# Nanobody mutations against a dinitrogenase iron-molybdenum cofactor biosynthesis protein

The surface covered by this nanobody consists mostly of loops, with a stretch of helix alongside. It belongs to a dinitrogenase iron-molybdenum cofactor biosynthesis protein from Synergistales. Every structure and binding outcome described here was computed, and none was measured.

Target sequence: MRSYIAVPSDGRSEGDPVSERFARASYFLLFDEEGTLQQVIENKAKEAGHGAGGRAVQELSRQGVSVVLAPRVGPKAQGALDAAGIKFSEVTLPITCERAVREYIKQRS

Starting nanobody: QVQLQESGGGLVQAGGSLRLSCAVSGITFSRYAFYWYRQAPGKQRELVAIISSVGLTAYADSAKGRFTISRDNTKNTVYLQMDNLKPEDTAVYYCNAEHSSYGYWGQGTQVTVSS

Backbone model:
């Protein structure tokens, strides 16, 4: 089973910027362990009045995400990530989704 | 043959404005994301602004509210409008193009902001 790296973005392409917001981003871009974009998920939780972060994490967990790359996550989203066993790795903006993933993969080797 | 040619740099007083241009040839312009980087003497090159192939933008904190990146797909040109310039904005500014791990760099244009 593949393990995905999720990146929030307001665009659908790996060349689009990483979103400043995790829970309110339009999309999550799912990359494989080689840094190849495999899926683009619309973030339907972004419109929730409350609990958007937890709902987003629940969907990412369902999709097999093992790590989230974002500039920050809120405390409720962090708790949900911890409970789901999903790692959070901080990204310094601005950066494109593909560059963020490339740097993450380079660092863990 | 791919070419990225920056222009519009020069000497300007603090508080002034400059508009940088990056004329692009030899690629399918609309498929590329574009970047402005800058490098001051003795410092590392830093990313200033991003514009994606679909026009989504992002900025470094130092540029937010003062700089605007834009693109014109009919002229194959990327712009950086720089307002309220400060001496710390003095640097060589570089245009960079990227698509699916293919990347190209311009030669840079000098921006010098005097007090």
């Amino acid at each position: 089973m593949r393990s995905y790296i999720a990146v929030p973005s307001d665009g659908r392409s790996e060349g689009d910027p990483v979103s400043e917001r995790f829970a309110r981003a339009s999309y999550f871009l799912l990359f494989d362990e080689e840094g190849t974009l495999q899926q683009v998920i619309e973030n339907k939780a972004k419109e929730a009045g409350h609990g958007a972060g937890g709902r987003a994490v629940q969907e990412l967990s369902r999709q097999g995400v093992s790590v989230v790359l974002a500039p920050r996550v809120g405390p409720k989203a962090q708790g949900a990530l911890d409970a789901a066993g999903i790692k959070f790795s901080e990204v310094t903006l601005p950066i494109t989704c593909e560059r963020a993933v490339r740097e993450y993969i380079k660092q863990r080797s | 043959q791919v070419q990225l040619q920056e222009s519009g740099g020069g000497l300007v007083q603090a508080g002034g404005s400059l508009r940088l241009s990056c004329a692009v040839s030899g690629i399918t312009f609309s498929r590329y994301a574009f970047y402005w980087y800058r490098q001051a003497p003795g410092k590392q090159r830093e990313l200033v602004a991003i514009i994606s192939s679909v026009g989504l933008t992002a900025y470094a904190d130092s540029a937010k509210g003062r700089f605007t990146i834009s693109r014109d797909n009919t002229k194959n040109t990327v712009y950086l409008q720089m307002d309220n310039l400060k001496p710390e904005d003095t640097a060589v500014y570089y245009c960079n193009a990227e698509h699916s791990s293919y990347g190209y760099w311009g030669q840079g244009t000098q921006v010098t902001v005097s007090s």

The target's loops include G15, D16, P17, P94, I95 and T96, and its helix carries E98, R99 and R102. Nanobody residues are numbered sequentially. Each step was compared with the parent sequence, the best design up to that point.

## Step 1: E98R

This mutation reversed the charge of binder E98 in CDR3, whose contacts were unknown because the starting nanobody had no reliable placement on the target. The calculation disfavored it. The variant could not be placed either, so no contact explained the result.

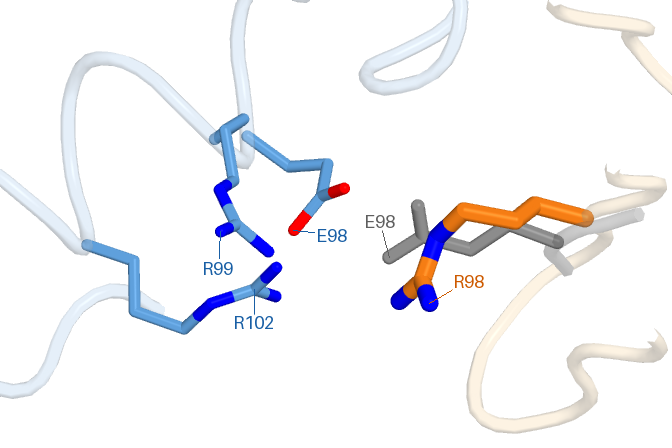
Binder mutation E98R near target E98, R99 and R102, with the old side chain gray, the new one orange and the target's residues blue. Each close-up shows one of several predicted models, with close polar atoms joined by dashes; a bond that most other predictions lack is treated as absent in the text.

## Step 2: I50A/S100T

Binder I50 in CDR2 was shortened and S100 in CDR3 gained a methyl group; neither had known partners. The pair was expected to hurt, and the starting sequence was kept. The binding mode remained undefined, leaving the cause open.

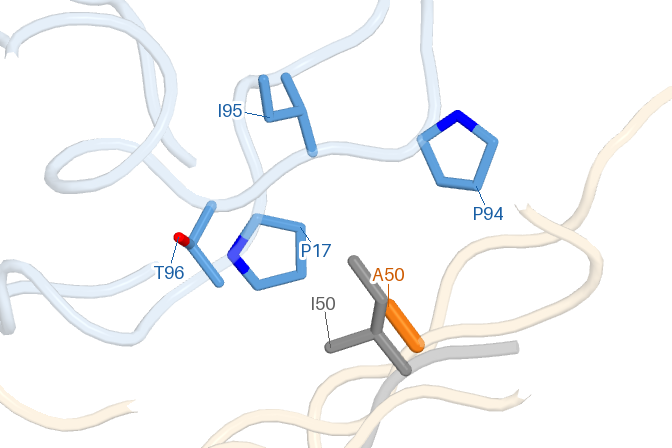
Binder mutation I50A near target P17, P94, I95 and T96.

## Step 3: A58S/Y102K

Binder A58 in CDR2 gained a hydroxyl and Y102 in CDR3 became lysine, again with no known contacts beforehand. The pair was predicted to be highly advantageous and became the parent sequence.

The nanobody now had a defined position, with S58 against target P17 and P94, while K102 had no consistent partner. Serine may have suited the small space by the prolines, or removing the tyrosine may have let CDR3 settle. Neither mutation was tested alone.

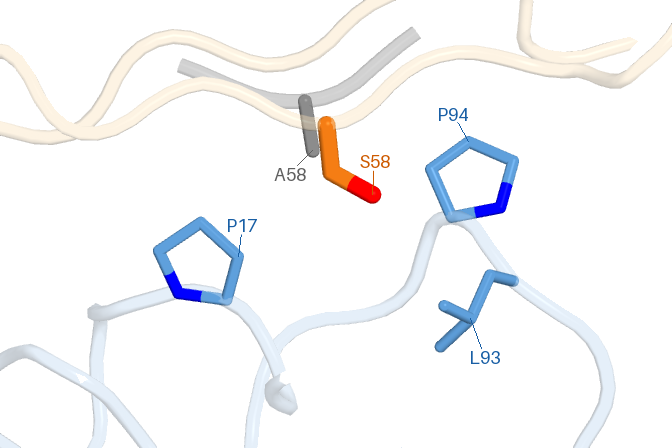
Binder mutation A58S near target P17, L93 and P94.

## Step 4: K102S/G103D

Binder K102 and G103, neither in steady contact with the target, became serine and aspartate. The variant was inferior by the score. The new residues also found no partner, and binder S101 lost its hydrogen bond to target R102. The shift in charge or the loss of a flexible glycine may have reshaped CDR3.

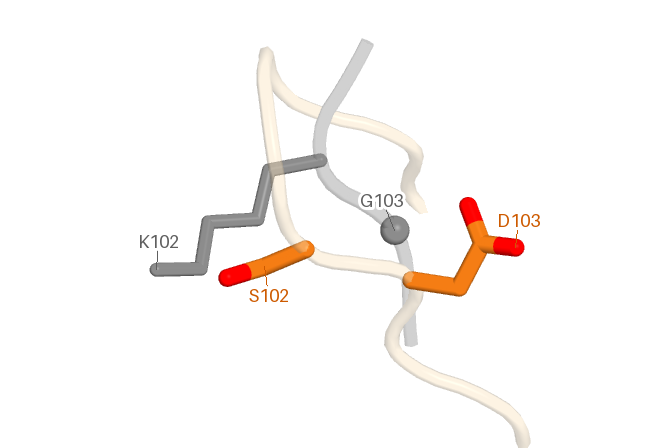
Binder mutations K102S/G103D, with no target residue close enough to draw.

## Step 5: S53A/L56H

In CDR2, S53 had no regular partner, whereas L56 lay against target D10, D16 and P17. Replacing them with alanine and histidine was expected to give a weaker binder. H56 kept the P17 contact and hydrogen-bonded to D16, and binder Y35 gained a hydrogen bond to target T96. These bonds may not have repaid the lost leucine packing, although S53A could also have contributed.

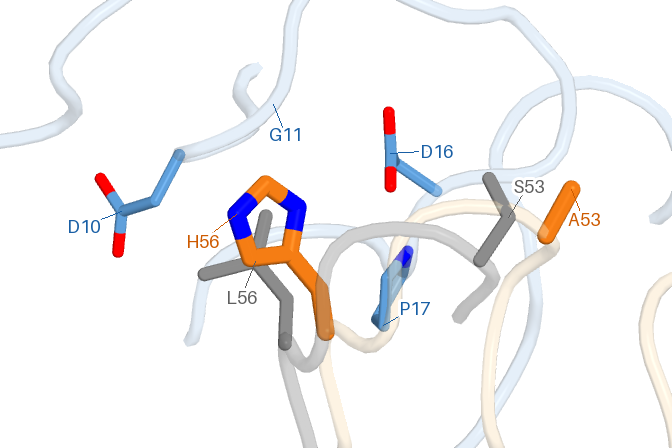
Binder mutations S53A/L56H near target D10, G11, D16 and P17.

## Step 6: Y35W/E98Q

Binder Y35 in CDR1 rested on target T96 and R99, while binder E98 formed a salt bridge with R99 but sat near the target's own E98. Enlarging the ring and neutralizing the acid was predicted to be tolerated, without a gain, so the parent sequence stayed.

W35 kept both contacts, Q98 only grazed R99, and binder S101 lost its hydrogen bond to target R102. Relief of charge repulsion may have offset the lost attractions.

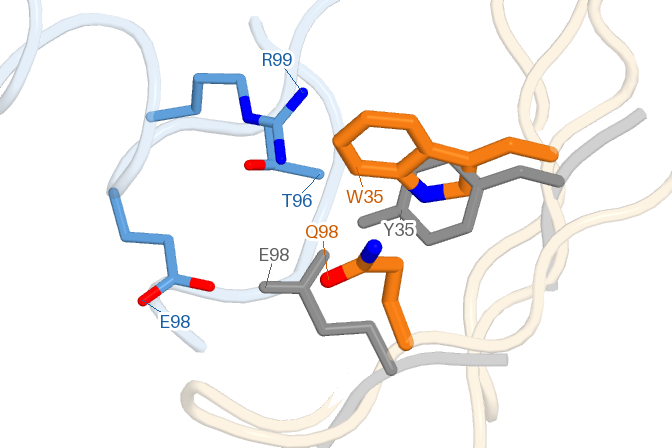
Binder mutations Y35W/E98Q near target T96, E98 and R99.

## Step 7: L56N

Binder L56, which covered target D10, D16 and P17, became the similarly sized but polar asparagine. This was predicted to be damaging. N56 hydrogen-bonded to D16, but the leucine's packing disappeared and binder S58 lost contact with target P94. As in step 5, a hydrogen bond appeared to be a poor exchange for a fitted nonpolar side chain.

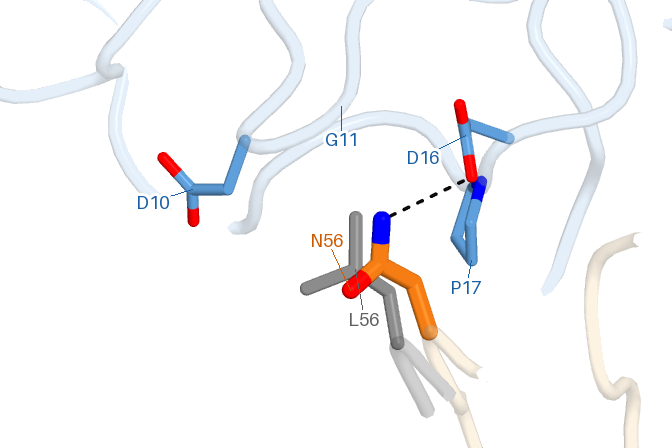
Binder mutation L56N near target D10, G11, D16 and P17.

## Step 8: L56F/S58W

Aromatic rings replaced binder L56, on target D10, D16 and P17, and binder S58, on P17 and P94. The calculation strongly disfavored the pair. No dependable complex emerged, probably because one or both rings crowded the target's prolines.

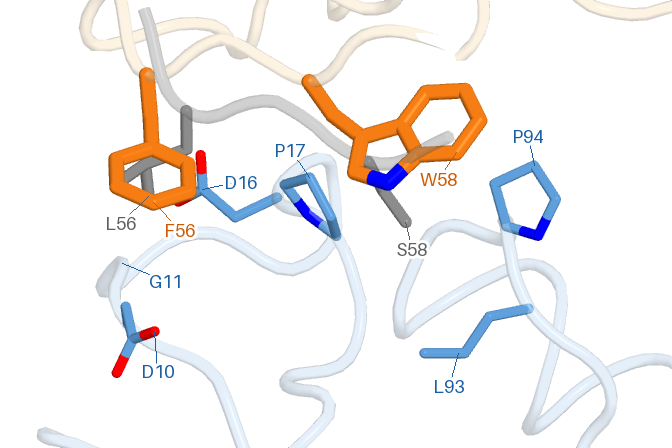
Binder mutations L56F/S58W near target D10, D16, P17 and P94.

## Step 9: L56F/S58R

The same two binder residues, which shared target P17 as a partner, became phenylalanine and arginine. The variant was expected to be a much weaker binder. Its placement was again uncertain. Arginine is flexible but far longer than serine, so crowding remained plausible, although L56F could have accounted for both results.

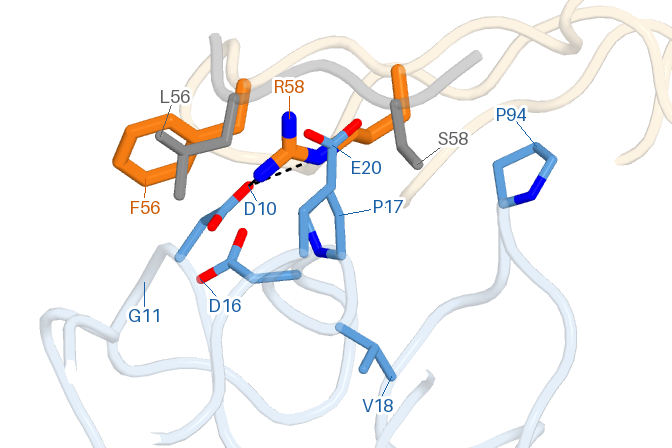
Binder mutations L56F/S58R near target D10, D16, P17, E20 and P94.

## Step 10: S52Y

Tyrosine replaced binder S52, a CDR2 residue that sat against target D16 and hydrogen-bonded to it. The mutation was predicted to be severely damaging, and the defined binding mode was lost. Tyrosine carries its hydroxyl beyond a large ring, which likely could not fit where serine reached the aspartate.

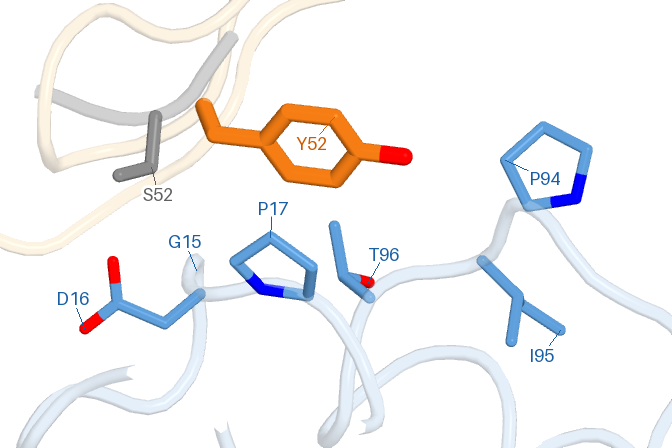
Binder mutation S52Y near target G15, D16, P17 and P94 to T96.

## Step 11: I50W

Binder I50, which lay across target P94, I95 and T96, became tryptophan. The variant was far inferior by the score and could not be positioned reliably. The rigid indole was probably too large for a site where isoleucine already met the loop.

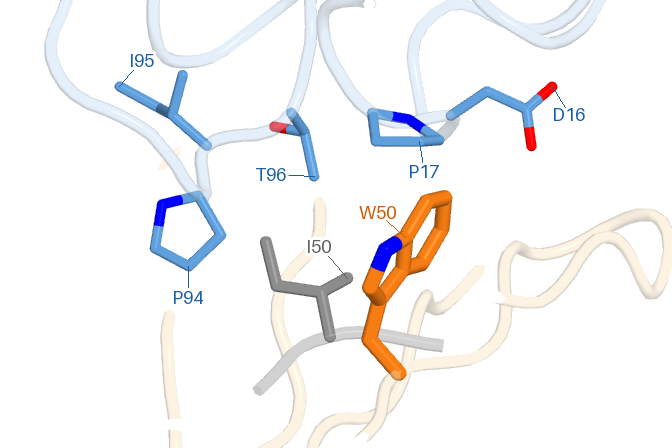
Binder mutation I50W near target D16, P17 and P94 to T96.

## Step 12: Y35E/I50Y

Binder Y35, on target T96 and R99, became glutamate, and binder I50, on P94 to T96, became tyrosine. The pair was expected to hurt greatly. No trustworthy interface remained to show whether the acid reached R99. Losing the ring at 35, adding one at 50, or both could have been responsible.

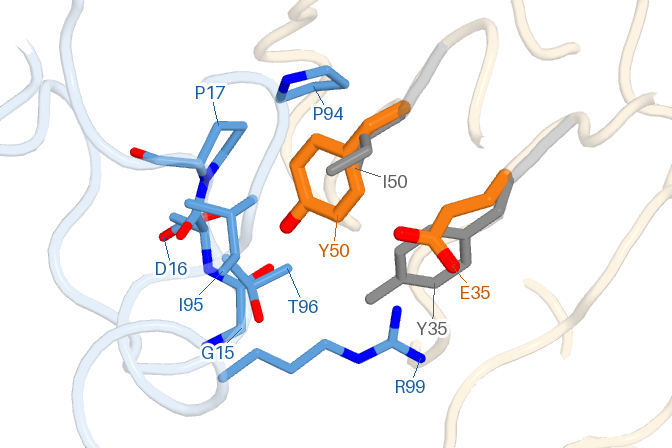
Binder mutations Y35E/I50Y laid onto the earlier design's pose, near target G15 to P17, P94 to T96 and R99.

## Step 13: L56V

Binder L56, against target D10, D16 and P17, was shortened to valine. The calculation strongly disfavored this and gave no settled complex. Nonpolar character alone was apparently insufficient: valine branches nearer the backbone and may have lacked leucine's reach and shape.

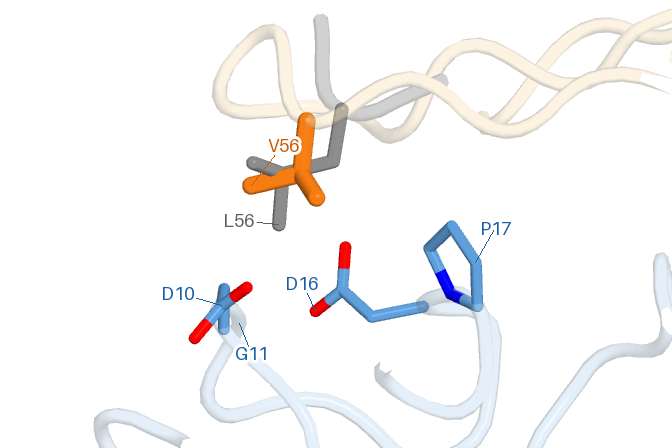
Binder mutation L56V near target D10, G11, D16 and P17.

## Step 14: V54Y/S58W

Binder V54 in CDR2 only brushed target D16, while S58 met P17 and P94. Making both aromatic was predicted to be very damaging, and the nanobody's position became uncertain. This fitted the idea of limited room at 58, though V54Y may have added its own cost.

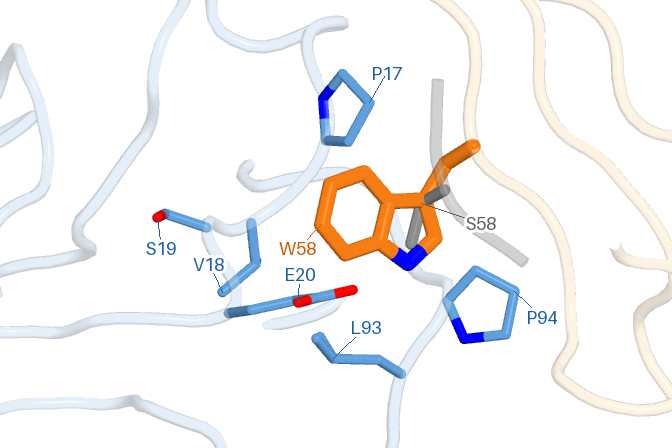
Binder mutation S58W near target P17 to E20, L93 and P94.

## Step 15: V54N/S101R

Binder V54, in marginal contact with target D16, became asparagine, and binder S101, hydrogen-bonded to target R102, became arginine. The calculation favored the pair, and both mutations entered the parent sequence.

N54 formed a hydrogen bond to D16, whereas R101 gave up the serine's bond and placed a positive charge near R102. The D16 bond was the more obvious source of the gain, but the two effects were not separated.

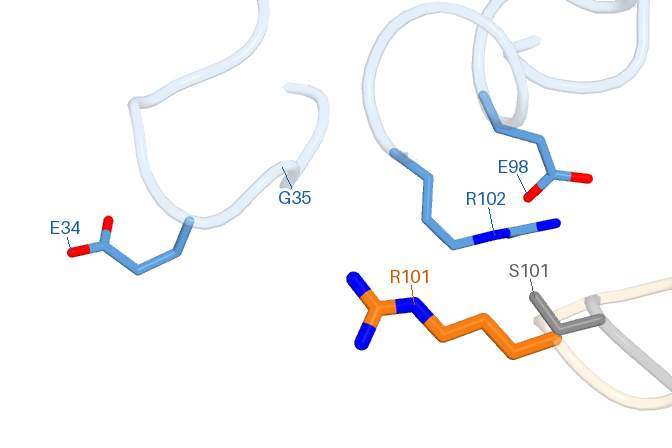
Binder mutation S101R near target E34, G35, E98 and R102.

## Step 16: A33I

Binder A33 in CDR1, which scarcely reached target G15, became isoleucine. The variant was expected to be a much stronger binder and was carried forward.

I33 packed against G15. Elsewhere, binder R101 gained packing against target E98, and binder E98 lost a salt bridge to target R102. Glycine leaves its backbone exposed, and the larger side chain probably filled a gap above it.

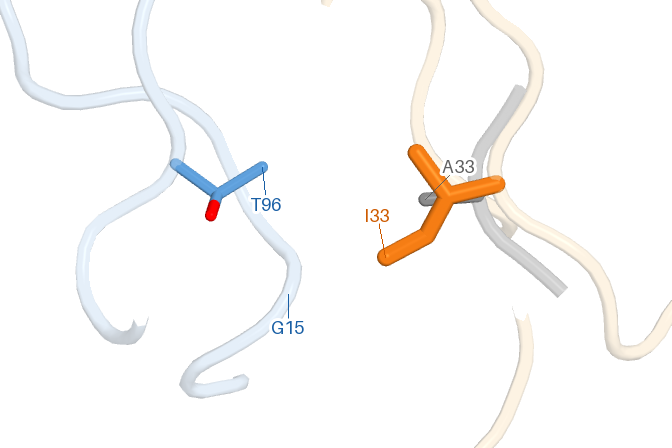
Binder mutation A33I near target G15 and T96.

## Step 17: S58W/R101K

Binder S58, on target P17 and P94, became tryptophan. Binder R101, which lay against target E98 in a salt bridge close to target R102, became lysine. The variant was far inferior by the score, with no reliable binding mode. Lysine preserved the charge, so suspicion fell on tryptophan, although S58W was never tried alone.

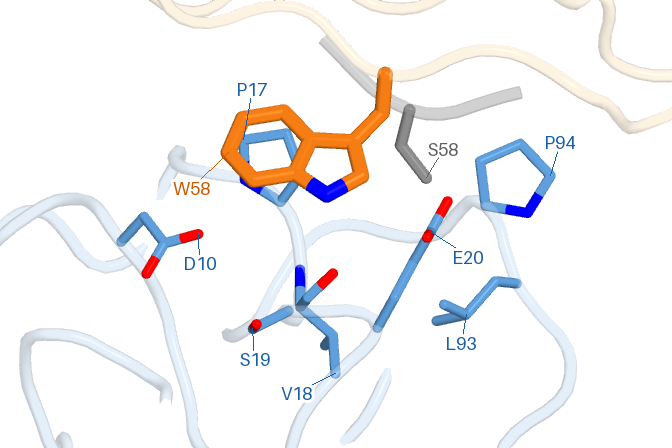
Binder mutation S58W near target D10, P17 to E20, L93 and P94.

## Step 18: I50L/R101Q

Leucine replaced binder I50, on target P94, I95 and T96, and glutamine replaced binder R101, the partner of target E98. The pair was predicted to be tolerated but no better, and the parent sequence was retained.

L50 kept those loop contacts and added target P17, while binder Y35 lost its packing on T96. Q101 rested against target R102, giving up both the salt bridge and the nearby repulsion. These gains and losses may have cancelled.

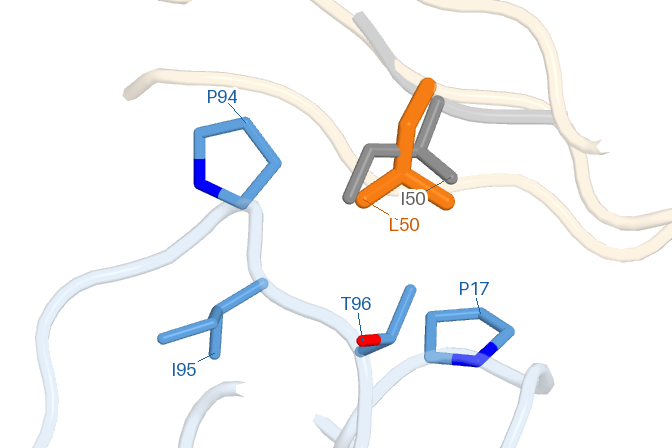
Binder mutation I50L near target P17, P94, I95 and T96.

## The resulting design: A33I/V54N/A58S/S101R/Y102K

The best design came from step 16 and included the mutations of steps 3 and 15. It was far superior to the start by the score, and its interface was predicted with confidence.

Final nanobody: QVQLQESGGGLVQAGGSLRLSCAVSGITFSRYIFYWYRQAPGKQRELVAIISSNGLTSYADSAKGRFTISRDNTKNTVYLQMDNLKPEDTAVYYCNAEHSRKGYWGQGTQVTVSS

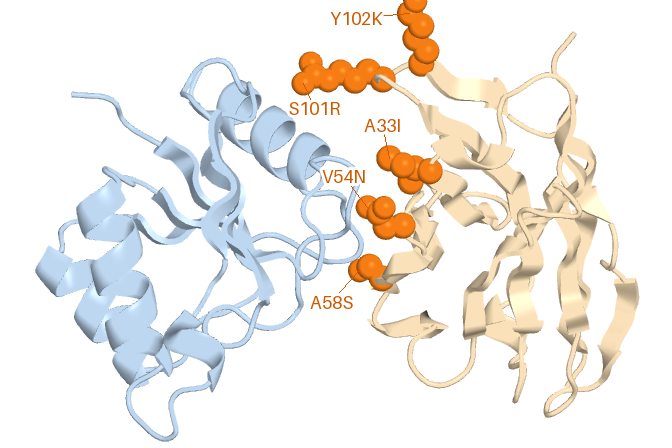
The whole final complex, with the target pale blue, the binder pale orange and the side chains that differ from the start as orange spheres.

## What this target wants from a binder

The predictions favored closely fitted aliphatic side chains over the target's loops: isoleucine at binder position 33 on G15, isoleucine or leucine at 50 on P94 to T96, and leucine at 56 on D16 and P17. Compact polar residues completed the patch, with binder S52 and N54 hydrogen-bonding to target D16 and binder S58 against the prolines.

Toward the helix, the favored design had an aromatic residue at 35 on target T96 and R99, with binder Y37 and E98 also engaging R99. Binder R101 paired with target E98, although variants with glutamine at binder 98 or 101 were tolerated. In the framework, L47 met target P94 and K64 formed a salt bridge with target E20; like Y37, neither was varied.

The predictions disfavored aromatic rings at binder positions 50 and 52, every replacement tried for L56, and a more acidic CDR3 at 102 and 103. Bulky residues at 58 also fared badly, though always alongside another mutation. Overall, they favored building up marginal contacts while preserving the size and shape of residues that already fitted.